# Refining a minibinder against a DUF4265 protein

The target is a DUF4265 domain-containing protein from Actinomycetes.

Target sequence: MSSETSSAPSGGESAPAGKPERLYKVAFDLPDETAEWAHASSERLWTGKTSVQMEVQVRNTPFYMKGIAFGDIVRVRADHERRELVFEEFVSEAGHSTVRVIIKDDDAKDAIDAMLRSFECSWEIDTTGYLWAIDVPPHVDYAPMRVALLRVADEGKIGIEEGALARAHRDGLGLSESDR

Starting binder sequence: MILEALYSPDRQIAYVRYKTEDGEEKWVYIPLEDGEELTAEDIEEADNWDEILIGEEDVEEIAEYFRKNVRIIR

Computed backbone of the complex, before any changes:
Amino acid sequence: MSSETSSAPSGGESAPAGKPERLYKVAFDLPDETAEWAHASSERLWTGKTSVQMEVQVRNTPFYMKGIAFGDIVRVRADHERRELVFEEFVSEAGHSTVRVIIKDDDAKDAIDAMLRSFECSWEIDTTGYLWAIDVPPHVDYAPMRVALLRVADEGKIGIEEGALARAHRDGLGLSESDR
Amino acid sequence: MILEALYSPDRQIAYVRYKTEDGEEKWVYIPLEDGEELTAEDIEEADNWDEILIGEEDVEEIAEYFRKNVRIIR
């Protein structure tokens, strides 16, 4: 059994036990409309096992899939013909929201970056540089963040998609009768 | 009886296909980072993917077969 090392160069010995958590790629099939503009039939997300068989926790923020956010618990199946794990059913949320931004004007990038740092959000940027997938964690008050985003959008500099809004974030917006 | 061992670097999953004594074909799906060796422990930890409950001797056999026969797929 090989020892595990971090990427750190010096390498004081890591703790004597345990491997890093194993992550599993799971395919989330995209609806036809989404698949067309994403140029992909599915989006693969990293997930971690839970204590419940066949249920996993989402560990990155989707660029395309709707209704899914970081931390969500989902059920999966093994698809032998595709030779991959496939999303089957949403189980529960962890309180994170997914917000996506399409940059229309390069001048907006610095403002969006600063805004996301100020609200303590995490984000991923696709290979084009123009599609940003934002994780809005549970402790963030989304209402003022949404106002700030909409201001930039009103200038024509970005497009916004609220891919999945957790209950607390919806409640903070006054949208309590709306589901995700 | 083990029939096939595959690894997908893109999905970071090892696949082992085998035939049960009843003649059914089953797959074991095991997460494995690119460049890592598949161990019996990895197989035991992966059994909750609902493919097989594998005995100790089967786990070692699967690991050995994978080491000797794995084919890389996309």

All structures here, and all judgments of whether a swap helps or harms binding, are computed rather than measured.

## The binder's strands and neighboring loops

The first design carries Q12N/W27Y, and the predicted verdict is strongly stabilizing for binding. On binder strand 2, the shorter Asn12 keeps glutamine's contact with target Trp46 and adds target Lys25. On strand 3, Tyr27 rests against target His80, as tryptophan did. Binder Arg11 trades its salt bridge to target Glu84 for a hydrogen bond to the target's Arg82 backbone, while binder Pro31 and Asp42 lose polar contacts. These mixed changes do not readily explain so large a gain. This design becomes the current lead.

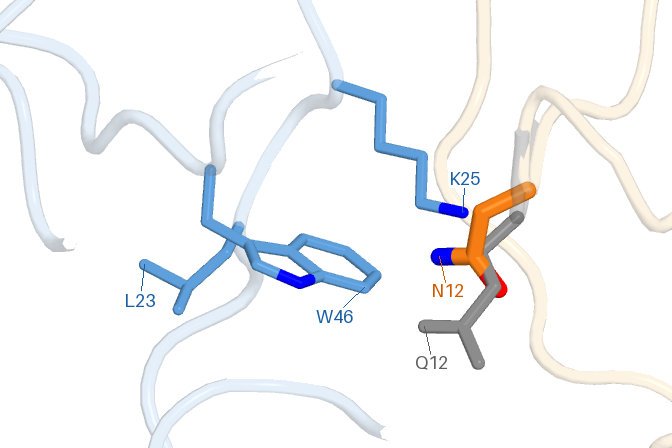
Q12N beside target Leu23, Lys25 and Trp46, with the old side chain gray, the new one orange and target residues blue. Throughout, dashed lines are the polar contacts of just the one model drawn; the text follows the consensus of the predictions, so the two can differ.

Binding with L6A/N12P/E36D is predicted to worsen sharply. In the current lead, binder Leu6 lies against target Arg83, and binder Glu36, in a loop, pairs with target Arg22. The new design cannot be placed reliably, so any reason is an inference: both side chains lose reach, and proline at 12 removes a backbone NH from a strand. The lead stays.

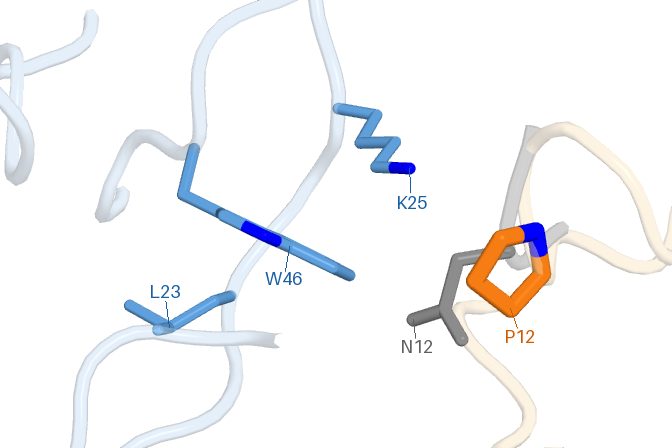
N12P with target Leu23, Lys25 and Trp46.

The modeling suggests that E4D/R11Y/Y29K/E36D, versus the current lead, greatly loosens binding. No dependable complex emerges, and the swaps are dropped. Binder Tyr29, on strand 3, normally spreads across target Ala78, His80, Arg83, Glu84 and Leu85 and hydrogen-bonds to His80. Lysine would replace that broad ring with a positive charge near Arg83. The shorter binder Asp4 may also miss Glu4's salt bridge to the same arginine.

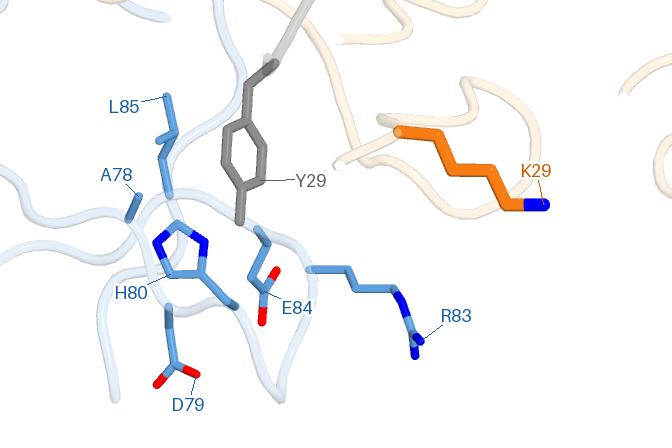
Y29K overlaid on the earlier pose, among target Ala78, His80, Arg83, Glu84 and Leu85.

For Y27N/A46R, the computed verdict is strongly destabilizing for binding. The binder's position becomes uncertain. Asparagine lacks the ring that binder Tyr27 sets against target His80. Binder Ala46, a loop residue that only grazes target Tyr24, becomes long and charged, which may be hard to accommodate. Either swap could be responsible, and neither is kept.

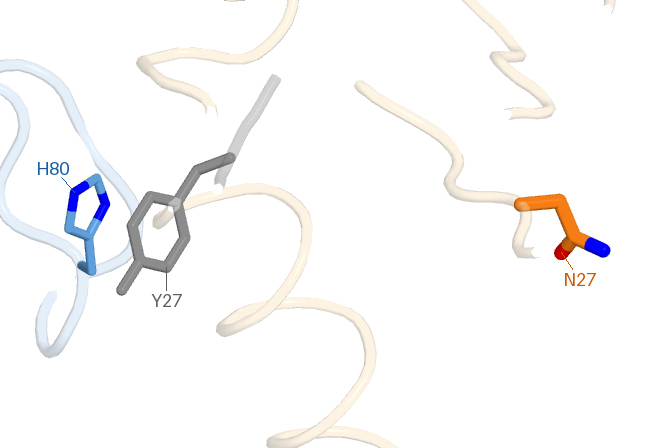
Y27N overlaid on the earlier pose, beside target His80.

Predicted binding with E4Q/E36D/E45Q/A46V worsens greatly. In the current lead, binder Glu4, Glu36 and Glu45 form salt bridges with target Arg83, Arg22 and Lys19, respectively. Neutralizing or shortening these acids plausibly spoils the match to this basic surface, although there is no trustworthy structure to confirm it. The design is set aside.

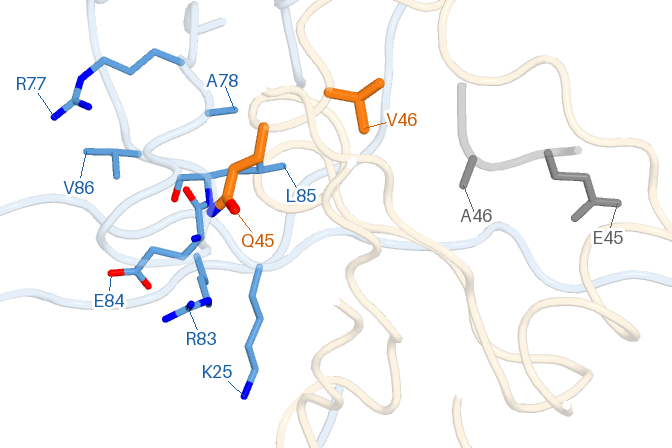
E45Q/A46V overlaid on the earlier pose, with target residues including Lys25, Ala78, Arg83 and Leu85.

Modeling suggests that R11Q/E33R/E36D/E41R leaves binding far looser than in the current lead. No clear binding arrangement is found. In the binder's helix, Arg41 would put a positive charge where glutamate paired with target Lys19. Binder Glu33 has no lasting target contact, but reversing its charge could add repulsion from a distance. E36D has now appeared in four much poorer designs, always with other swaps, so its own effect is unproven. The lead is unchanged.

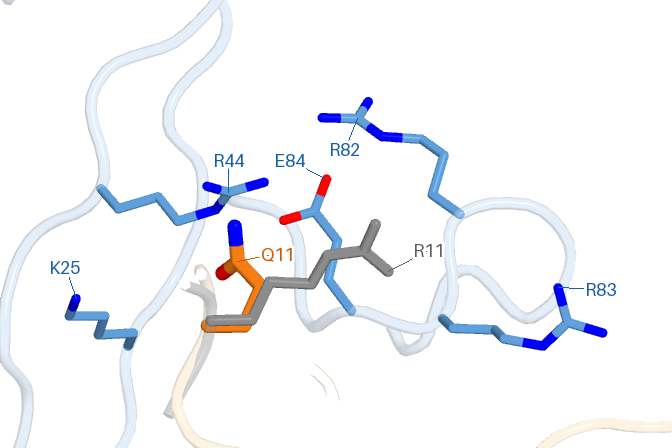
R11Q overlaid on the earlier pose, near target Lys25, Arg44 and Arg82.

## Around target Tyr24, Lys25 and Lys49

The next design is R11L/D47E/R71K, predicted to be stabilizing for binding. Binder Arg11 sat in a loop close to the like-charged target Arg44. Leu11 removes that positive charge, nestles against target Lys25 and Arg44, and makes a backbone-to-backbone hydrogen bond with Lys25. In another binder loop, Asp47 had no steady partner, whereas the longer Glu47 hydrogen-bonds to target Tyr24 and the Met54 backbone. Binder position 71 stays out of contact. The gain probably comes from 11, 47 or both, and it survives the loss of the helix's salt bridges to target Lys19. All three swaps enter the current lead.

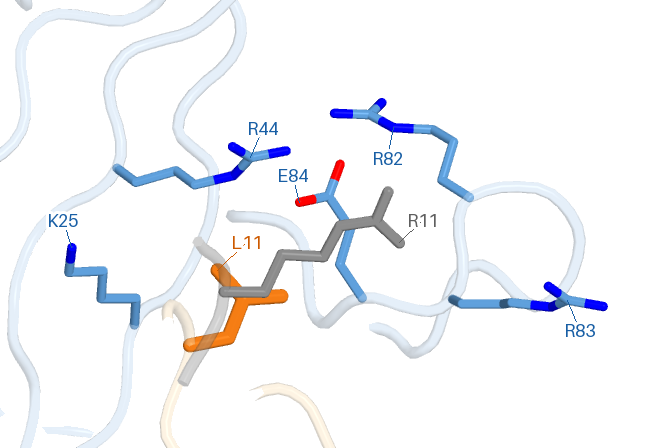
R11L with target Lys25, Arg44, Arg82, Arg83 and Glu84.

Binding with L6F/Y29H/E45V/E47M is expected to worsen severely. The complex is too uncertain to read, but the old contacts suggest causes. Binder Met47 cannot reproduce glutamate's hydrogen bonds, His29 offers less surface than tyrosine, and Phe6 adds bulk beside target Arg83. Valine is also a poor helix former for binder position 45, whose backbone bonds to target Lys49. Nothing is carried forward.

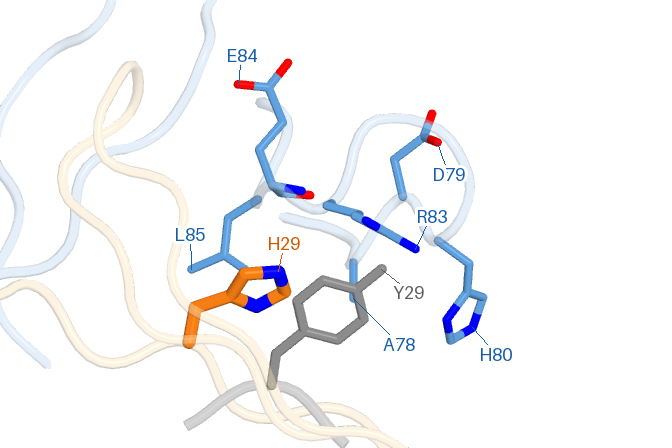
Y29H among target Ala78, His80, Arg83, Glu84 and Leu85.

The modeled complex suggests that E45N/N48S, versus the current lead, loosens binding. Binder Asn45 only brushes target Lys49, losing the backbone hydrogen bond that Glu45 made. In the adjoining loop, Asn48 lightly touched target Gln53, Met54 and Ala78, and the smaller Ser48 retains only the touch on Gln53. Binder Ile13 also loses its packing against target Tyr24. This thinner contact may explain the decline, and the lead stands.

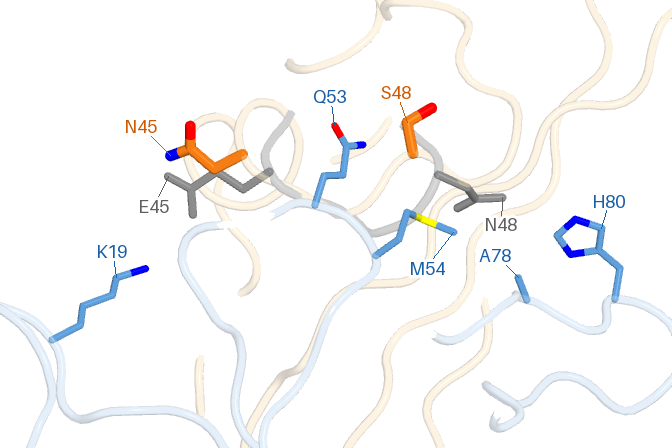
E45N/N48S with target Lys19, Gln53, Met54, Ala78 and His80.

For S8N/R17K/E25I/E45N, the predicted verdict is stabilizing for binding. This time binder Asn45 keeps the backbone hydrogen bond to target Lys49 and packs against it too, so the same swap can sit differently in different company. On the binder's strands, positions 8 and 17 remain without steady contact, and Ile25 just reaches target His80. Binder Tyr15 gains a hydrogen bond to the target's Arg83 backbone, and binder Glu47 settles against target Tyr24, though binder Asp10 loses its bond to target Lys25. No single swap can take the credit, and all four join the current lead.

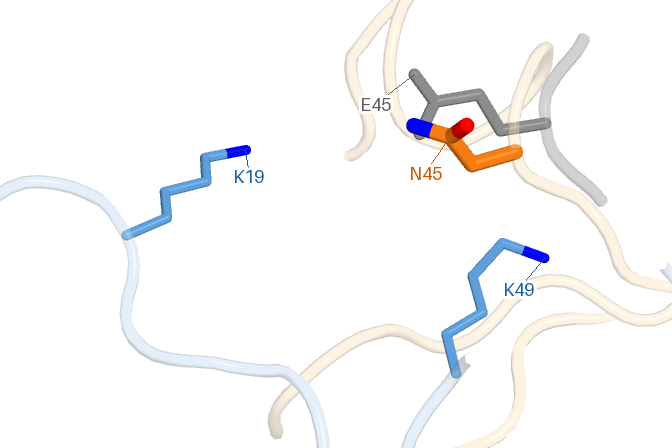
E45N with target Lys19 and Lys49.

## Around target Arg22, His80 and Arg83

Computed binding with Y15D/I25K/P31L/E44K worsens sharply. In the current lead, binder Tyr15 lies along target Arg83, while binder Pro31, on strand 3, fits against target Arg22 and Tyr24. Aspartate could attract an arginine but cannot supply a ring's surface, and leucine gives up proline's rigidity. The new lysines also add positive charge against a basic site. With no reliable placement, these remain possibilities, and the design is discarded.

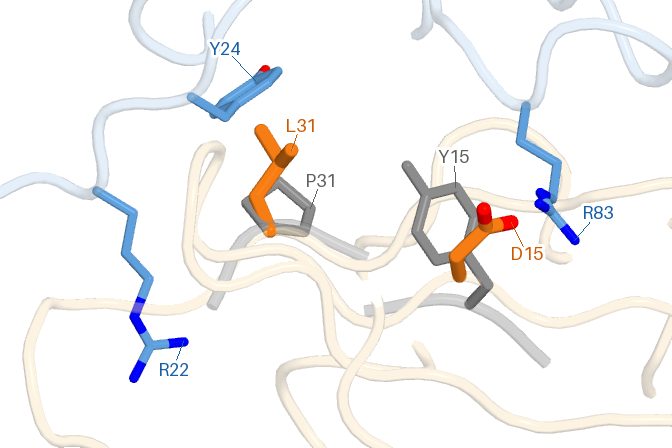
Y15D/P31L overlaid on the earlier pose, with target Arg22, Tyr24 and Arg83.

The model suggests that L6F/L32N greatly loosens binding relative to the current lead. It finds no convincing docked position. Phenylalanine may fit poorly where binder Leu6 meets target Arg83. Binder Leu32 only skims target Arg22, but making it polar could disturb its loop. Neither swap is retained.

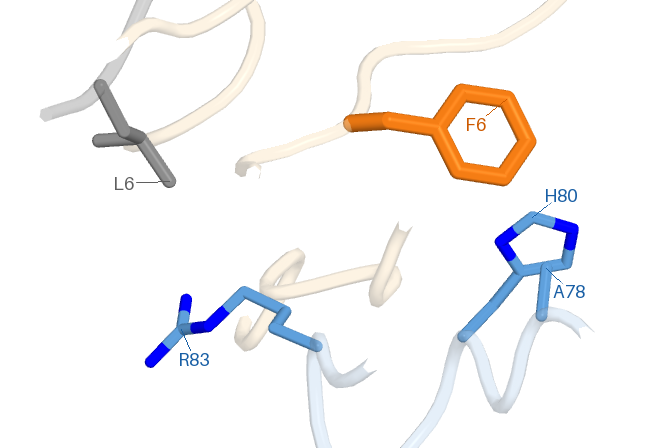
L6F overlaid on the earlier pose, near target Ala78, His80 and Arg83.

The design with K26N/E37Q/I73Q is predicted to be strongly destabilizing for binding. In the current lead, binder Lys26 leans on target His80, binder Ile73 leans on target Arg83, and binder Glu37 makes glancing contact with target Lys19. Amides at 26 and 73 would offer less nonpolar surface for packing, but the new geometry is unresolved. The lead remains.

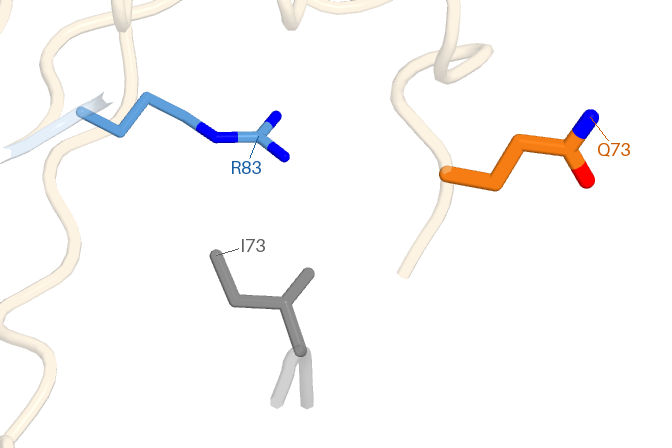
I73Q overlaid on the earlier pose, beside target Arg83.

## The loop after the binder's helix, and the first two strands

Binding with N48S/W49E is predicted to improve. Binder Trp49 packed broadly in the starting design, but in the current lead it merely grazes target Gln53, so there may be little left to lose. Glu49 rests on target Ala78 and hydrogen-bonds to its backbone. Binder Ser48, earlier part of a poorer design, now replaces asparagine's faint contacts with a backbone hydrogen bond to target Gln53. Binder Glu47 also gains packing against target Met54, suggesting that the whole loop seats better. This becomes the current lead.

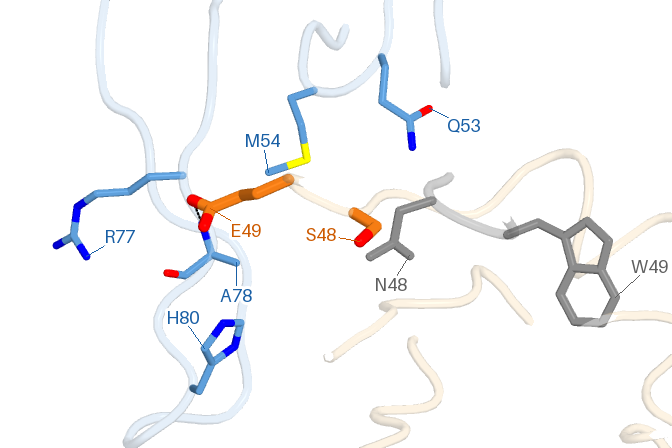
N48S/W49E, with the old binder overlaid on the new pose, near target Gln53, Met54 and Ala78.

Modeling indicates that Y27D/E47D, versus the current lead, loosens binding drastically. By now binder Glu47 hydrogen-bonds to target Tyr24 and the Met54 backbone, packs against both residues and Leu85, and forms a salt bridge with target Lys49. Aspartate keeps the charge but may fall short of these partners. Binder position 27 also loses its ring beside target His80. No credible complex is available to separate the effects, and both swaps are dropped.

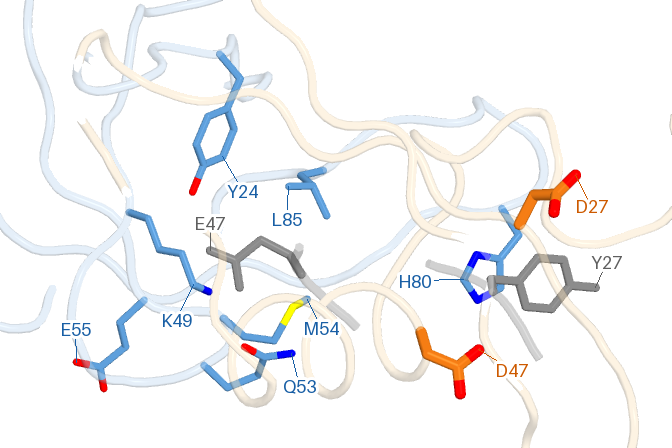
Y27D/E47D overlaid on the earlier pose, with target Tyr24, Lys49, Met54, His80 and Leu85.

For L11H/A46T, the computed verdict is strongly destabilizing for binding. Binder His11 preserves leucine's contacts with target Lys25 and Arg44 and adds a hydrogen bond to the target's own Glu4. Binder Thr46 keeps alanine's backbone hydrogen bonds to target Lys49 and Gln53. The contacts do not explain the loss, a reminder that an extra hydrogen bond guarantees nothing. The lead is kept.

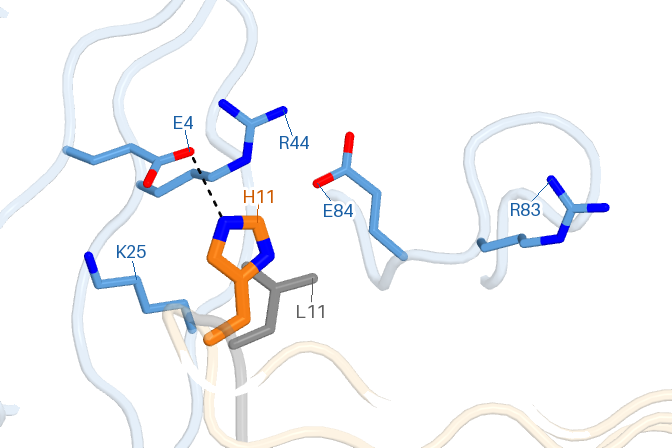
L11H with target Glu4, Lys25, Arg44, Arg83 and Glu84.

Binding with E4I/D10S/Y15L/E41Q is expected to worsen greatly. The binder finds no well-defined position. Target Arg83 would lose both its salt bridge from binder Glu4 and the ring of binder Tyr15. That seems a likelier cause than changing binder Asp10, which lightly touches target Lys25 and Trp46, or binder Glu41, which lies against target Lys19. None of the swaps is adopted.

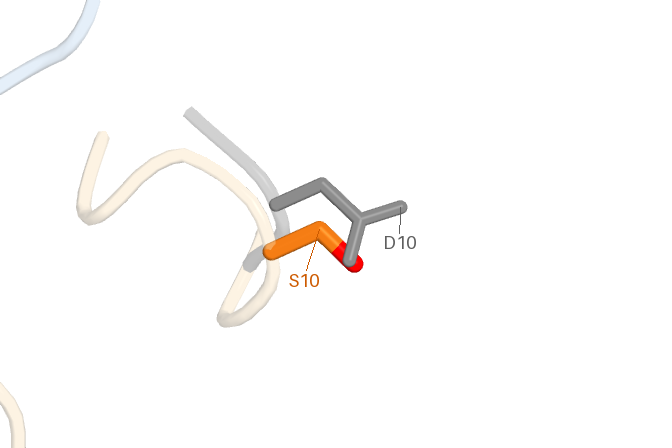
D10S overlaid on the earlier pose, with no target residue close enough to draw.

The modeled complex suggests that L6I/I13L/I54L/G55T, versus the current lead, tightens binding. The strand swaps change shape while keeping size and nonpolar character: binder Ile6 still meets target Arg83, and binder Leu13 still covers target Tyr24 and Leu85. Binder loop positions 54 and 55 have no steady target contact before or after. Binder Asp10 regains its backbone hydrogen bond to target Lys25, while the helix loses some packing against target Lys19 and Lys49. The contacts offer no clear cause for the gain. All four swaps are kept.

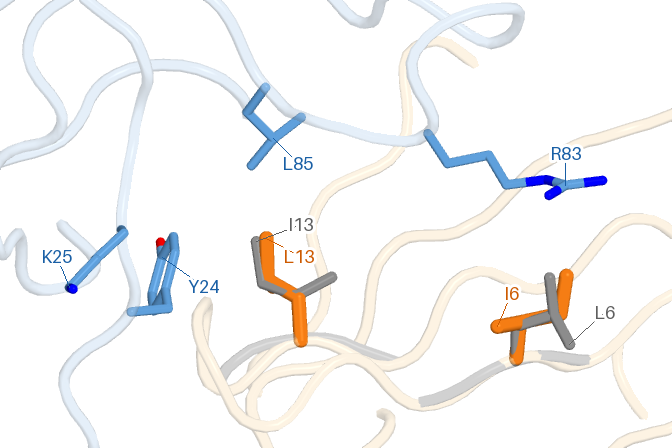
L6I/I13L with target Tyr24, Lys25, Arg83 and Leu85.

## The whole interface

That design is the best overall and is predicted to bind far better than the starting binder. It carries L6I/S8N/R11L/Q12N/I13L/R17K/E25I/W27Y/E45N/D47E/N48S/W49E/I54L/G55T/R71K.

Final binder sequence: MILEAIYNPDLNLAYVKYKTEDGEIKYVYIPLEDGEELTAEDIENAESEDEILLTEEDVEEIAEYFRKNVKIIR

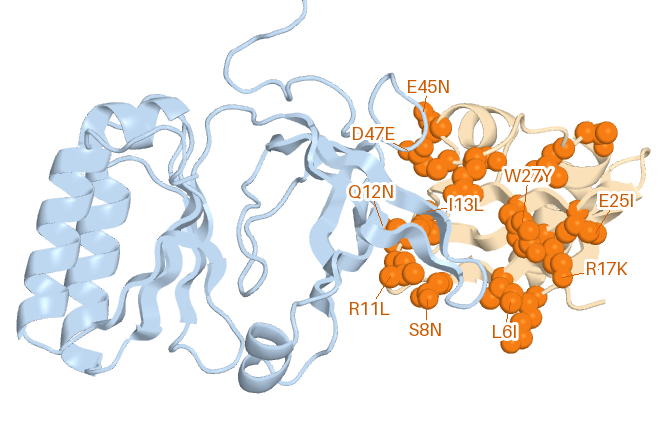
The final complex, with the target pale blue, the binder pale orange and side chains that differ from the start as orange spheres.

Because swaps always came in groups, the preference at any one position is an inference. Around target His80 and Arg83, the predictions favor aromatic and aliphatic packing backed by an acid. On the binder, that means tyrosines at 15, 27 and 29, isoleucine or leucine at 6, and Glu4 for the salt bridge.

Along target Arg22 to Lys25, they favor binder Leu11 with its backbone pairing, a small amide at 12, an aliphatic residue at 13 and Pro31, with binder Glu36 and Asp42 balancing the arginine's charge. In the loop after the binder's helix, they favor a small Ala46, a Glu47 long enough to reach target Tyr24, Lys49 and Met54, and Glu49 against target Ala78.

The predictions argue against shortening or neutralizing the binder's glutamates at 4, 36 and 47, replacing its interface tyrosines, enlarging position 46, putting phenylalanine at 6, or adding positive charge opposite this arginine- and lysine-rich surface.